The starting design is a 63-residue minibinder of three helices, set against a methyltransferase domain-containing protein from Bacillales.

Starting design: MREKFREYQKELVEYMRSRSGSSGNESLEESVERMFEALADEPGMDEEKLDEKFIELLDIFSI

Target: MNVWNADIYDEKLSFVSELGKSLVEMLGPKQGEKILDLGCGTGDLANEIAKMGAKVVGMDVSPDMIEKARKKYPHLSFLVDNGESFRTEERYDAIFSNAALHWMKRAESVVQSMALALREGGRLVAEFGGKGNVDAIVKAIEEVLFTNYGIDAKERNPWYFPSIGEYSSLLEKHGFRVIYASHFDRPTPLPDGDQGLDHWLDGFAGAFFTGFELDEKASAYQKIKSRLRAYLWKDGVWIADYKRIRMIAVKEKREAE

Modelled complex:
Amino acid sequence: MNVWNADIYDEKLSFVSELGKSLVEMLGPKQGEKILDLGCGTGDLANEIAKMGAKVVGMDVSPDMIEKARKKYPHLSFLVDNGESFRTEERYDAIFSNAALHWMKRAESVVQSMALALREGGRLVAEFGGKGNVDAIVKAIEEVLFTNYGIDAKERNPWYFPSIGEYSSLLEKHGFRVIYASHFDRPTPLPDGDQGLDHWLDGFAGAFFTGFELDEKASAYQKIKSRLRAYLWKDGVWIADYKRIRMIAVKEKREAE
Amino acid sequence: MREKFREYQKELVEYMRSRSGSSGNESLEESVERMFEALADEPGMDEEKLDEKFIELLDIFSI
């Protein structure tokens, strides 16, 4: 029995209480501000921002996500575009991004695109996976792939997980002043007991297992779980070892257009 | 309610694919189905509770 389910979910759903504010609260949308939600998915946070009086545009690379967002929130504007290369005709007062930037491996191109989209004095408010995010899981995957399958997994890792120092340096290179940075643990219980890690691997780690047949992948999963059991299995629950960075930066330098 | 379950299953699969690029991963669809089957068996499940659980799943599976 998962004895932690309700209590752990309350703690994680109330993540904001450790820092005193949610990411949307830290964004602080004001009436009439133009705000871009970069990596908006189906638009739920864009809708929350809009309820606070902002003029919100949601952007996501997935046409399927945007189609759903438009259906859910027909009163909001949504665009299909790539965060690594987008350009806008208008300048935004703020860019908001939650749980999306770590998927965008061309990070300098993303930062350049964001800098060009913001007015001078505009702000970036972002939270995403930072250095060490899912490190135990990734290490176990890499060890199993190398030891049991002869695969060097370096080229299969789909994520960009920077440190505060790395990301701050990149932002400053592109005319931002960093005014807030936090790097924090977010251990997250996974649902469905012993199979919780299997679900996580199915959802996010597919790139690591390219070319695996179903039985072969199931065998690899068991080896990965065996390595992780002492670290991430607690009282009938798998705990994902999430680590996040939260950054606020202000656009203060002019860049060539 | 059965239609709403299927819509949420589809949305979660699409979200994970949109992020990870796991197109055509049939074990992903099976994983999501198993998680939602467990929800259907929960006592007192209704549409409002299903909405809450879906939001919780999205948060859990946002890396």
């Amino acid at each position: 029995m998962n004895v932690w389910n309700a209590d752990i979910y309350d703690e994680k759903l109330s993540f904001v209480s450790e820092l005193g504010k949610s990411l949307v609260e830290m964004l602080g949308p004001k009436q009439g501000e133009k705000i871009l939600d970069l990596g908006c998915g189906t638009g739920d946070l864009a809708n929350e921002i809009a309820k606070m009086g902002a003029k919100v545009v949601g952007m996501d690379v997935s046409p399927d996500m945007i189609e759903k967002a438009r259906k859910k929130y027909p009163h909001l504007s949504f665009l299909v575009d790539n965060g690594e290369s987008f350009r806008t005709e208008e300048r935004y007062d703020a860019i908001f991004s939650n749980a999306a930037l770590h998927w965008m491996k061309r990070a300098e191109s993303v930062v350049q695109s964001m800098a060009l989209a913001l007015r001078e004095g505009g702000r970036l408010v972002a939270e995403f996976g930072g250095k060490g995010n899912v490190d135990a899981i990734v290490k176990a995957i890499e060890e199993v792939l190398f030891t049991n399958y002869g695969i060097d997994a370096k080229e299969r890792n789909p994520w960009y997980f920077p440190s505060i120092g790395e990301y701050s340096s990149l932002l400053e290179k592109h005319g931002f002043r960093v005014i807030y940075a936090s790097h924090f643990d977010r251990p997250t219980p996974l649902p469905d007991g012993d199979q919780g890690l299997d679900h996580w691997l199915d959802g996010f780690a597919g790139a690591f297992f390219t070319g695996f047949e179903l039985d072969e992948k199931a065998s690899a999963y068991q080896k990965i779980k065996s390595r992780l059991r002492a670290y991430l299995w607690k009282d009938g629950v798998w705990i994902a070892d999430y680590k996040r960075i939260r950054m606020i930066a202000v656009k203060e330098k002019r860049e060539a257009e | 309610m059965r239609e709403k379950f299927r819509e949420y299953q589809k949305e979660l699969v699409e979200y994970m694919r949109s992020r990870s690029g796991s197109s055509g991963n049939e074990s992903l669809e099976e994983s999501v189905e198993r998680m939602f089957e467990a929800l259907a068996d929960e006592p007192g499940m209704d549409e409002e509770k299903l909405d809450e659980k879906f939001i919780e799943l999205l948060d859990i599976f946002s890396i």

Helix 1 runs from the target's K68 and M65 toward its W103, and helix 2 lies along the target's H199 and D202. The end of helix 3 and the tail meet a largely hydrophobic target surface that includes P191, W200 and F204. All structures and binding effects here are model predictions, not experimental observations.

The first variant is S18D, at a helix 1 serine that rests against the target's M65. It ranks far lower than the starting design. No reliable pose emerges, though a carboxylate is plausibly a poor neighbour for a nonpolar methionine.

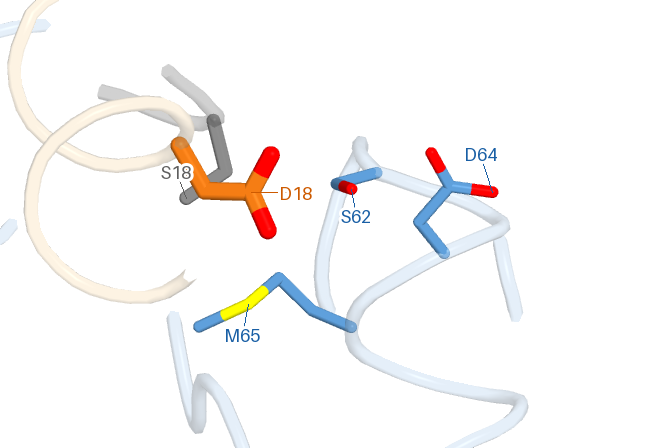
S18D, with the old side chain gray, the new one orange, and target residues S62, D64 and M65 blue. Dashes in these pictures mark polar contacts in a single prediction; a bond that most other predictions lack is treated as absent in the text.

L28H replaces a helix 2 leucine that only grazes the target's D202 and G203. The substitution is predicted to be strongly deleterious, and the binder cannot be placed with confidence. Such light contact does not explain this; perhaps the leucine supports the binder's own fold.

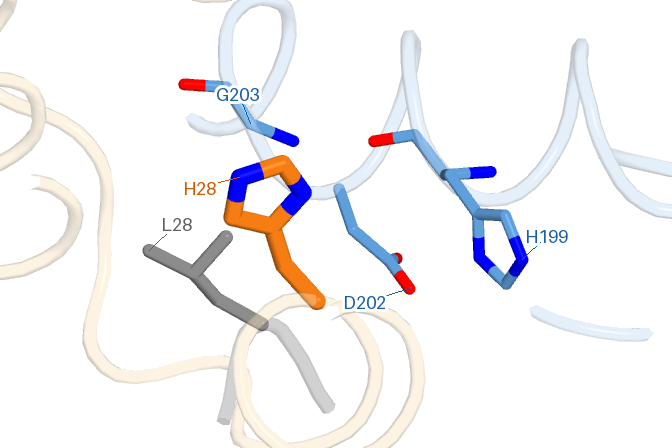
L28H, overlaid on the earlier pose, with target H199, D202 and G203.

R19K shortens a helix 1 arginine that forms a salt bridge with target D60, hydrogen-bonds to the G39 backbone and lies against W103. This variant ranks far lower. Lysine touches target W103 and F204 but makes neither polar contact, and the binder's Y15 and S20 also lose packing. Charge alone apparently cannot replace the guanidinium's reach and geometry.

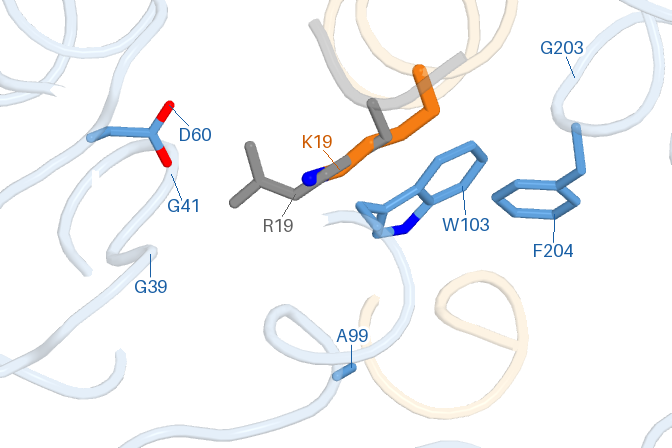
R19K among target G39, D60, W103 and F204.

In helix 3, I60L alters a residue that sits against target T188 and P191 and bonds through its backbone to Y242. The predicted effect is strongly deleterious. Leucine keeps the backbone bond and T188 but trades P191 for the target's L190. Moving the side chain's branch outward may fit this spot poorly.

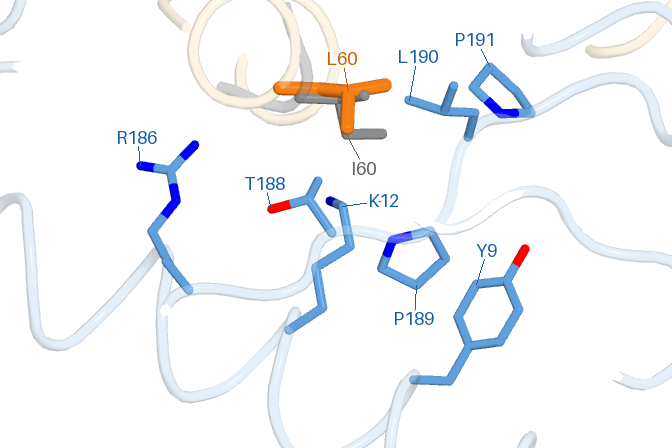
I60L beside target T188, L190 and P191.

I63L makes the same exchange at the C-terminus, where isoleucine nestles among target W103, W159, W200, F204 and Y242, its backbone bonded to R244. It ranks higher and becomes the running best. Leucine gives up Y242 but adds target H102 and V134 and a backbone hydrogen bond to N133, while binder L57 reaches target P191. Its shape probably seats the terminus better in this aromatic pocket.

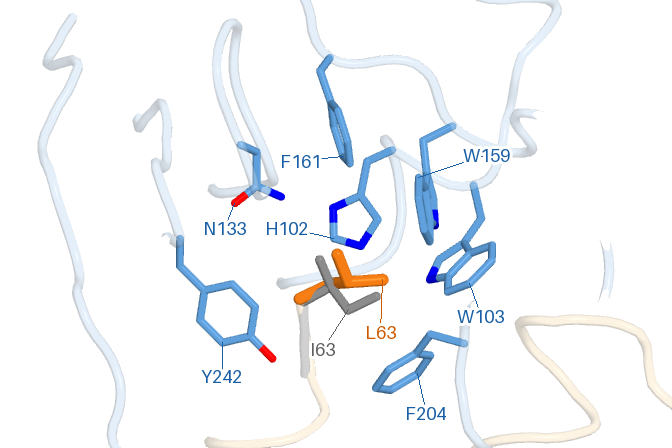
I63L with target H102, W103, N133, W159, F204 and Y242.

With L63 carried forward, R34F replaces a helix 2 arginine lying against target H199. The variant falls far below the running best. Phenylalanine still touches H199, so the contacts give no explanation, although a positive charge may suit the neighbourhood of target D192 better.

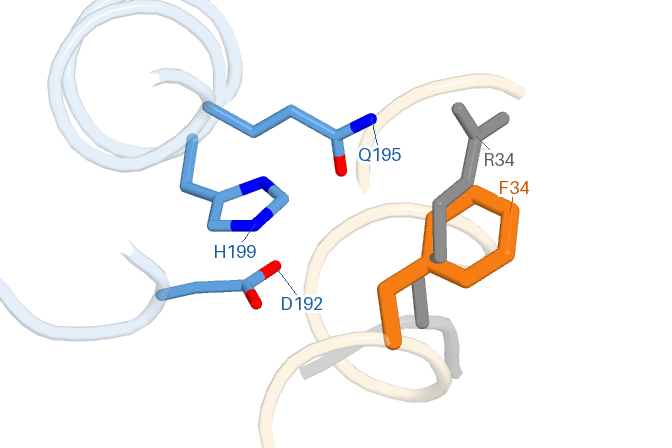
R34F near target D192, Q195 and H199.

Y15R exchanges the helix 1 tyrosine that covers target M65 for arginine. This is predicted to be strongly deleterious, leaving no dependable pose. Aromatic rings pair well with methionine, and a flexible, charged side chain is probably a poor stand-in.

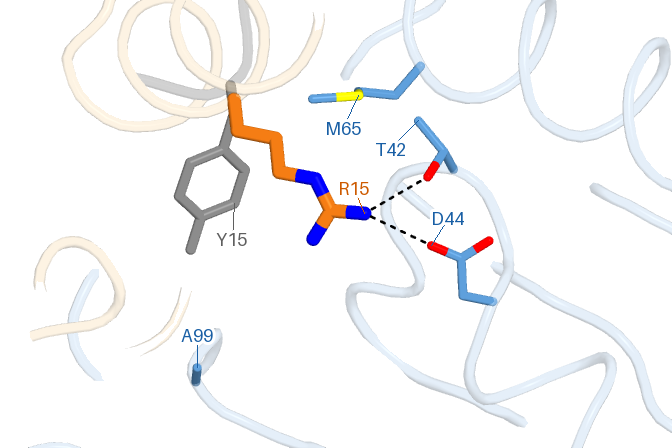
Y15R near target T42, D44 and M65.

I60Q puts glutamine where isoleucine meets target T188 and P191. It ranks far lower. The complex is too uncertain to read, but a longer polar side chain seems ill suited to this compact site.

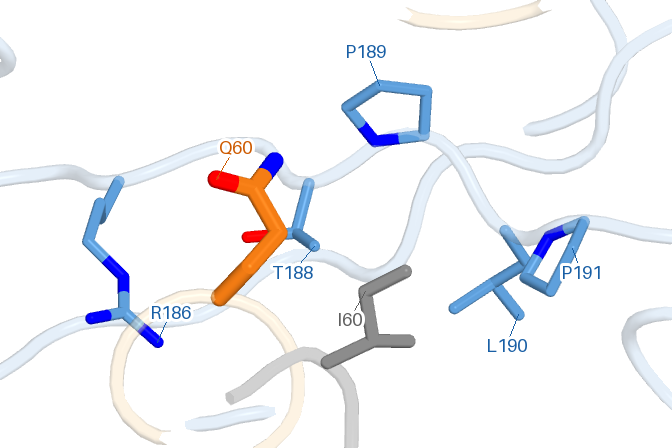
I60Q beside target T188, L190 and P191.

In the tail, F61W enlarges a ring lodged against target P191, W200 and F204. The variant ranks lower. The pose shifts, with tryptophan on target G203 and F204, away from P191 and W200. Helix 2 gains contacts, but binder S20 and S62 lose hydrogen bonds, suggesting that the indole fits only by displacing the binder.

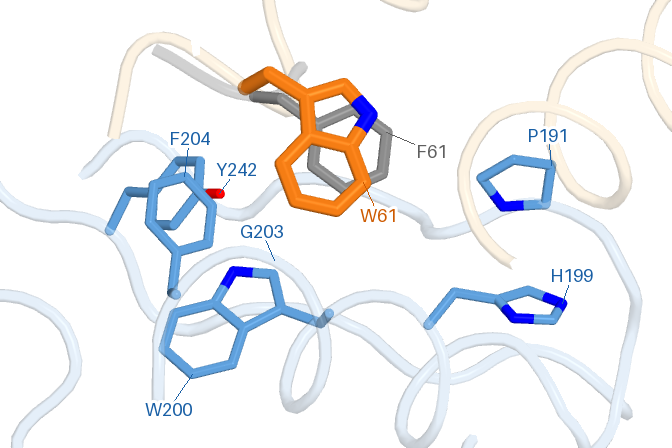
F61W among target P191, W200, G203 and F204.

A38R lengthens a helix 2 alanine that just brushes target D192. It is predicted to be beneficial, and the running best now carries both R38 and L63. The arginine lies against D192 and forms a salt bridge with it, and binder R34 joins in with another. The likely gain is charge complementarity at a previously little-used acidic residue.

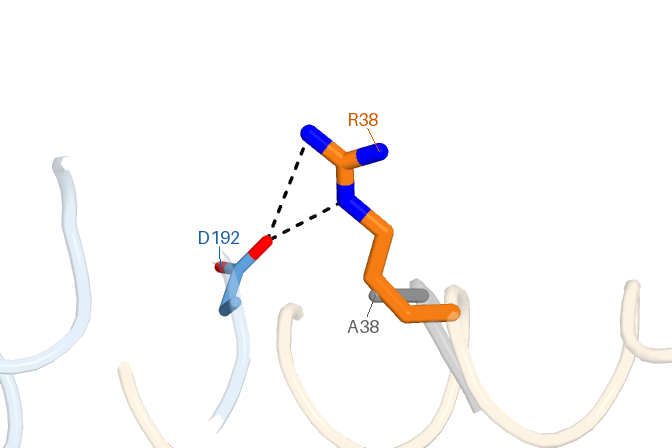
A38R beside target D192.

S62T adds a methyl group to the binder's tail serine, which hydrogen-bonds to target R244. The result ranks far lower than the running best. Threonine keeps that bond and adds another to R244 through its backbone, so the contacts do not account for the drop. Branching might strain the tail.

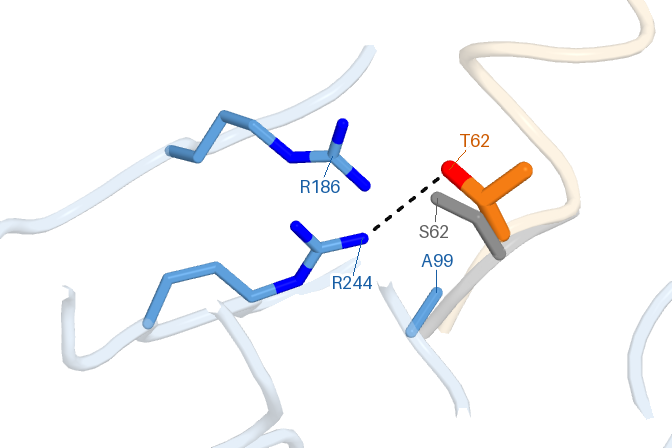
Binder S62T with target A99, R186 and R244.

R19K comes up again on the current background, where the arginine still engages target G39, D60 and W103. It is predicted to be deleterious. Lysine retains only W103, and binder E14, S20 and S27 lose contacts too. The repeated loss of the D60 and G39 interactions points to a specific need for arginine.

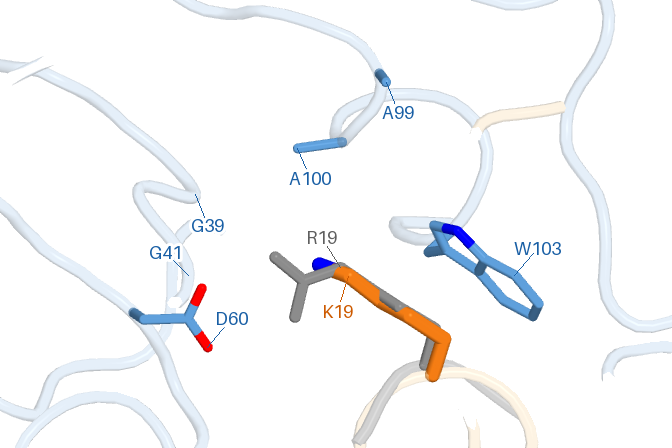
R19K with target G39, D60 and W103.

S20N changes a helix 1 serine that touches target W103 and hydrogen-bonds to the G203 backbone. The ranking is essentially unchanged, and serine stays. Asparagine makes the same contacts, while gains around the binder's tail seem to offset hydrogen bonds lost elsewhere, including that from binder R19 to target G39.

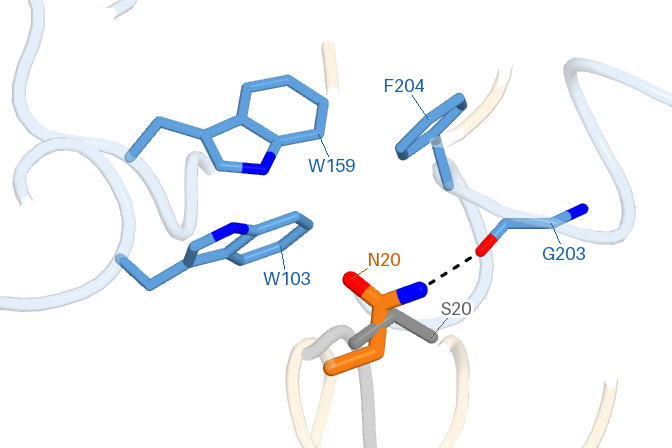
S20N near target W103, G203 and F204.

G21N gives a side chain to a loop glycine with no persistent target contact. The substitution is predicted to be neutral and is not kept. Asparagine finds no steady partner either, which probably explains the indifference.

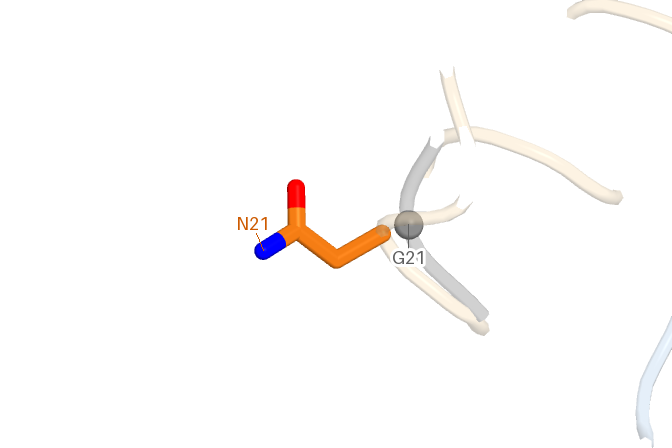
G21N, with no target residue close enough to draw.

On helix 2, S27D replaces a serine hydrogen-bonded to target D202 and K217. This variant ranks about level with the running best, which stands. Aspartate forms a salt bridge with K217 but also presses its charge close to D202, so attraction and repulsion may roughly cancel.

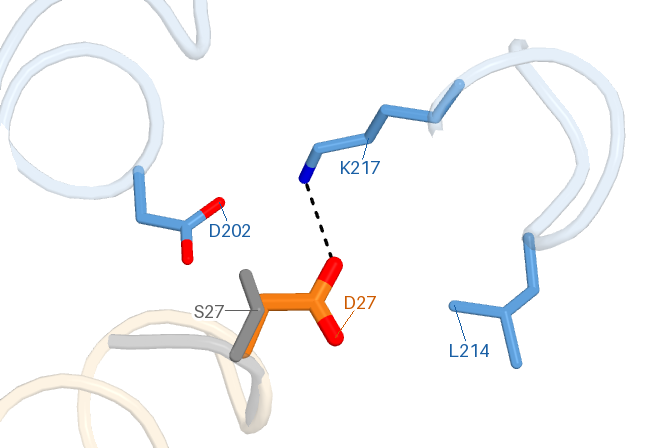
S27D with target D202, L214 and K217.

F61E swaps in glutamate for the phenylalanine now contacting target P191, H199, W200 and F204. It ranks far lower, with no trustworthy pose. Removing the ring and placing a charge in a largely hydrophobic site are both likely to be costly.

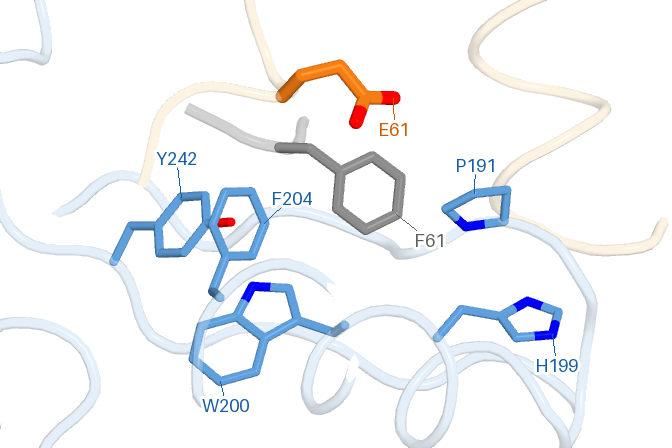
F61E among target P191, H199, W200 and F204.

I60T sets a smaller residue in place of the isoleucine on target T188 and P191. The prediction is neutral, and isoleucine is retained. Threonine touches target T188 and L190 and keeps the backbone bond to Y242, just as leucine did, so contacts cannot separate their outcomes. Threonine and isoleucine both branch at the beta carbon, unlike leucine and glutamine, suggesting that shape matters more here than hydrophobicity.

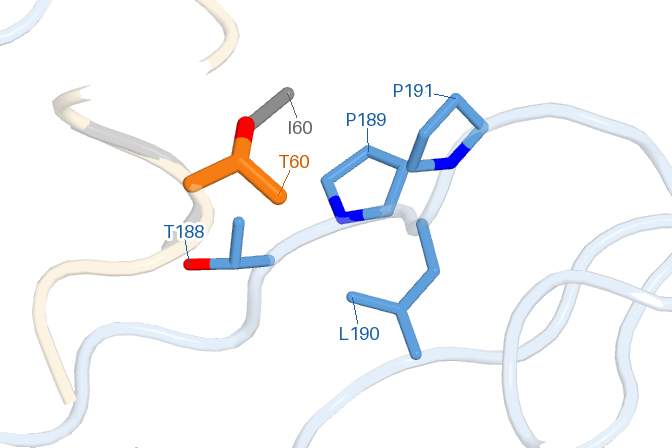
I60T beside target T188, P189, L190 and P191.

The best design overall combines I63L and A38R. It ranks higher than the start, and its interface is confidently predicted.

Final design: MREKFREYQKELVEYMRSRSGSSGNESLEESVERMFERLADEPGMDEEKLDEKFIELLDIFSL

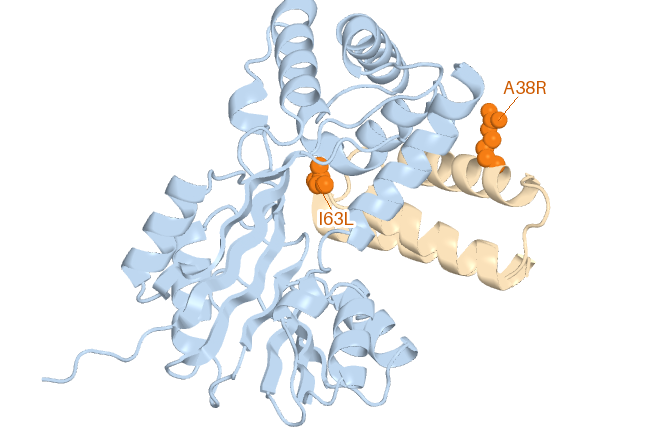
The final complex, target pale blue and binder pale orange, with side chains that differ from the start as orange spheres.

The predictions favor a binder whose C-terminal end fits the target's hydrophobic surface closely: leucine at 63 in the aromatic pocket, phenylalanine at 61 against target P191, W200 and F204, serine at 62, and a beta-branched residue at 60. On helix 1 they favor tyrosine at 15 over target M65 and arginine at 19 reaching target D60. On helix 2 they favor arginines at 34 and 38 around target D192, and keeping leucine at 28 despite its slight contact.

Binder positions 20, 21 and 27 tolerate the polar substitutions tried, without benefit. The changes to avoid are new charges beside target M65 or at binder position 61, extra bulk at 61 or 62, and seemingly conservative swaps such as lysine at 19 or leucine at 60, which preserve a side chain's general character but alter its geometry.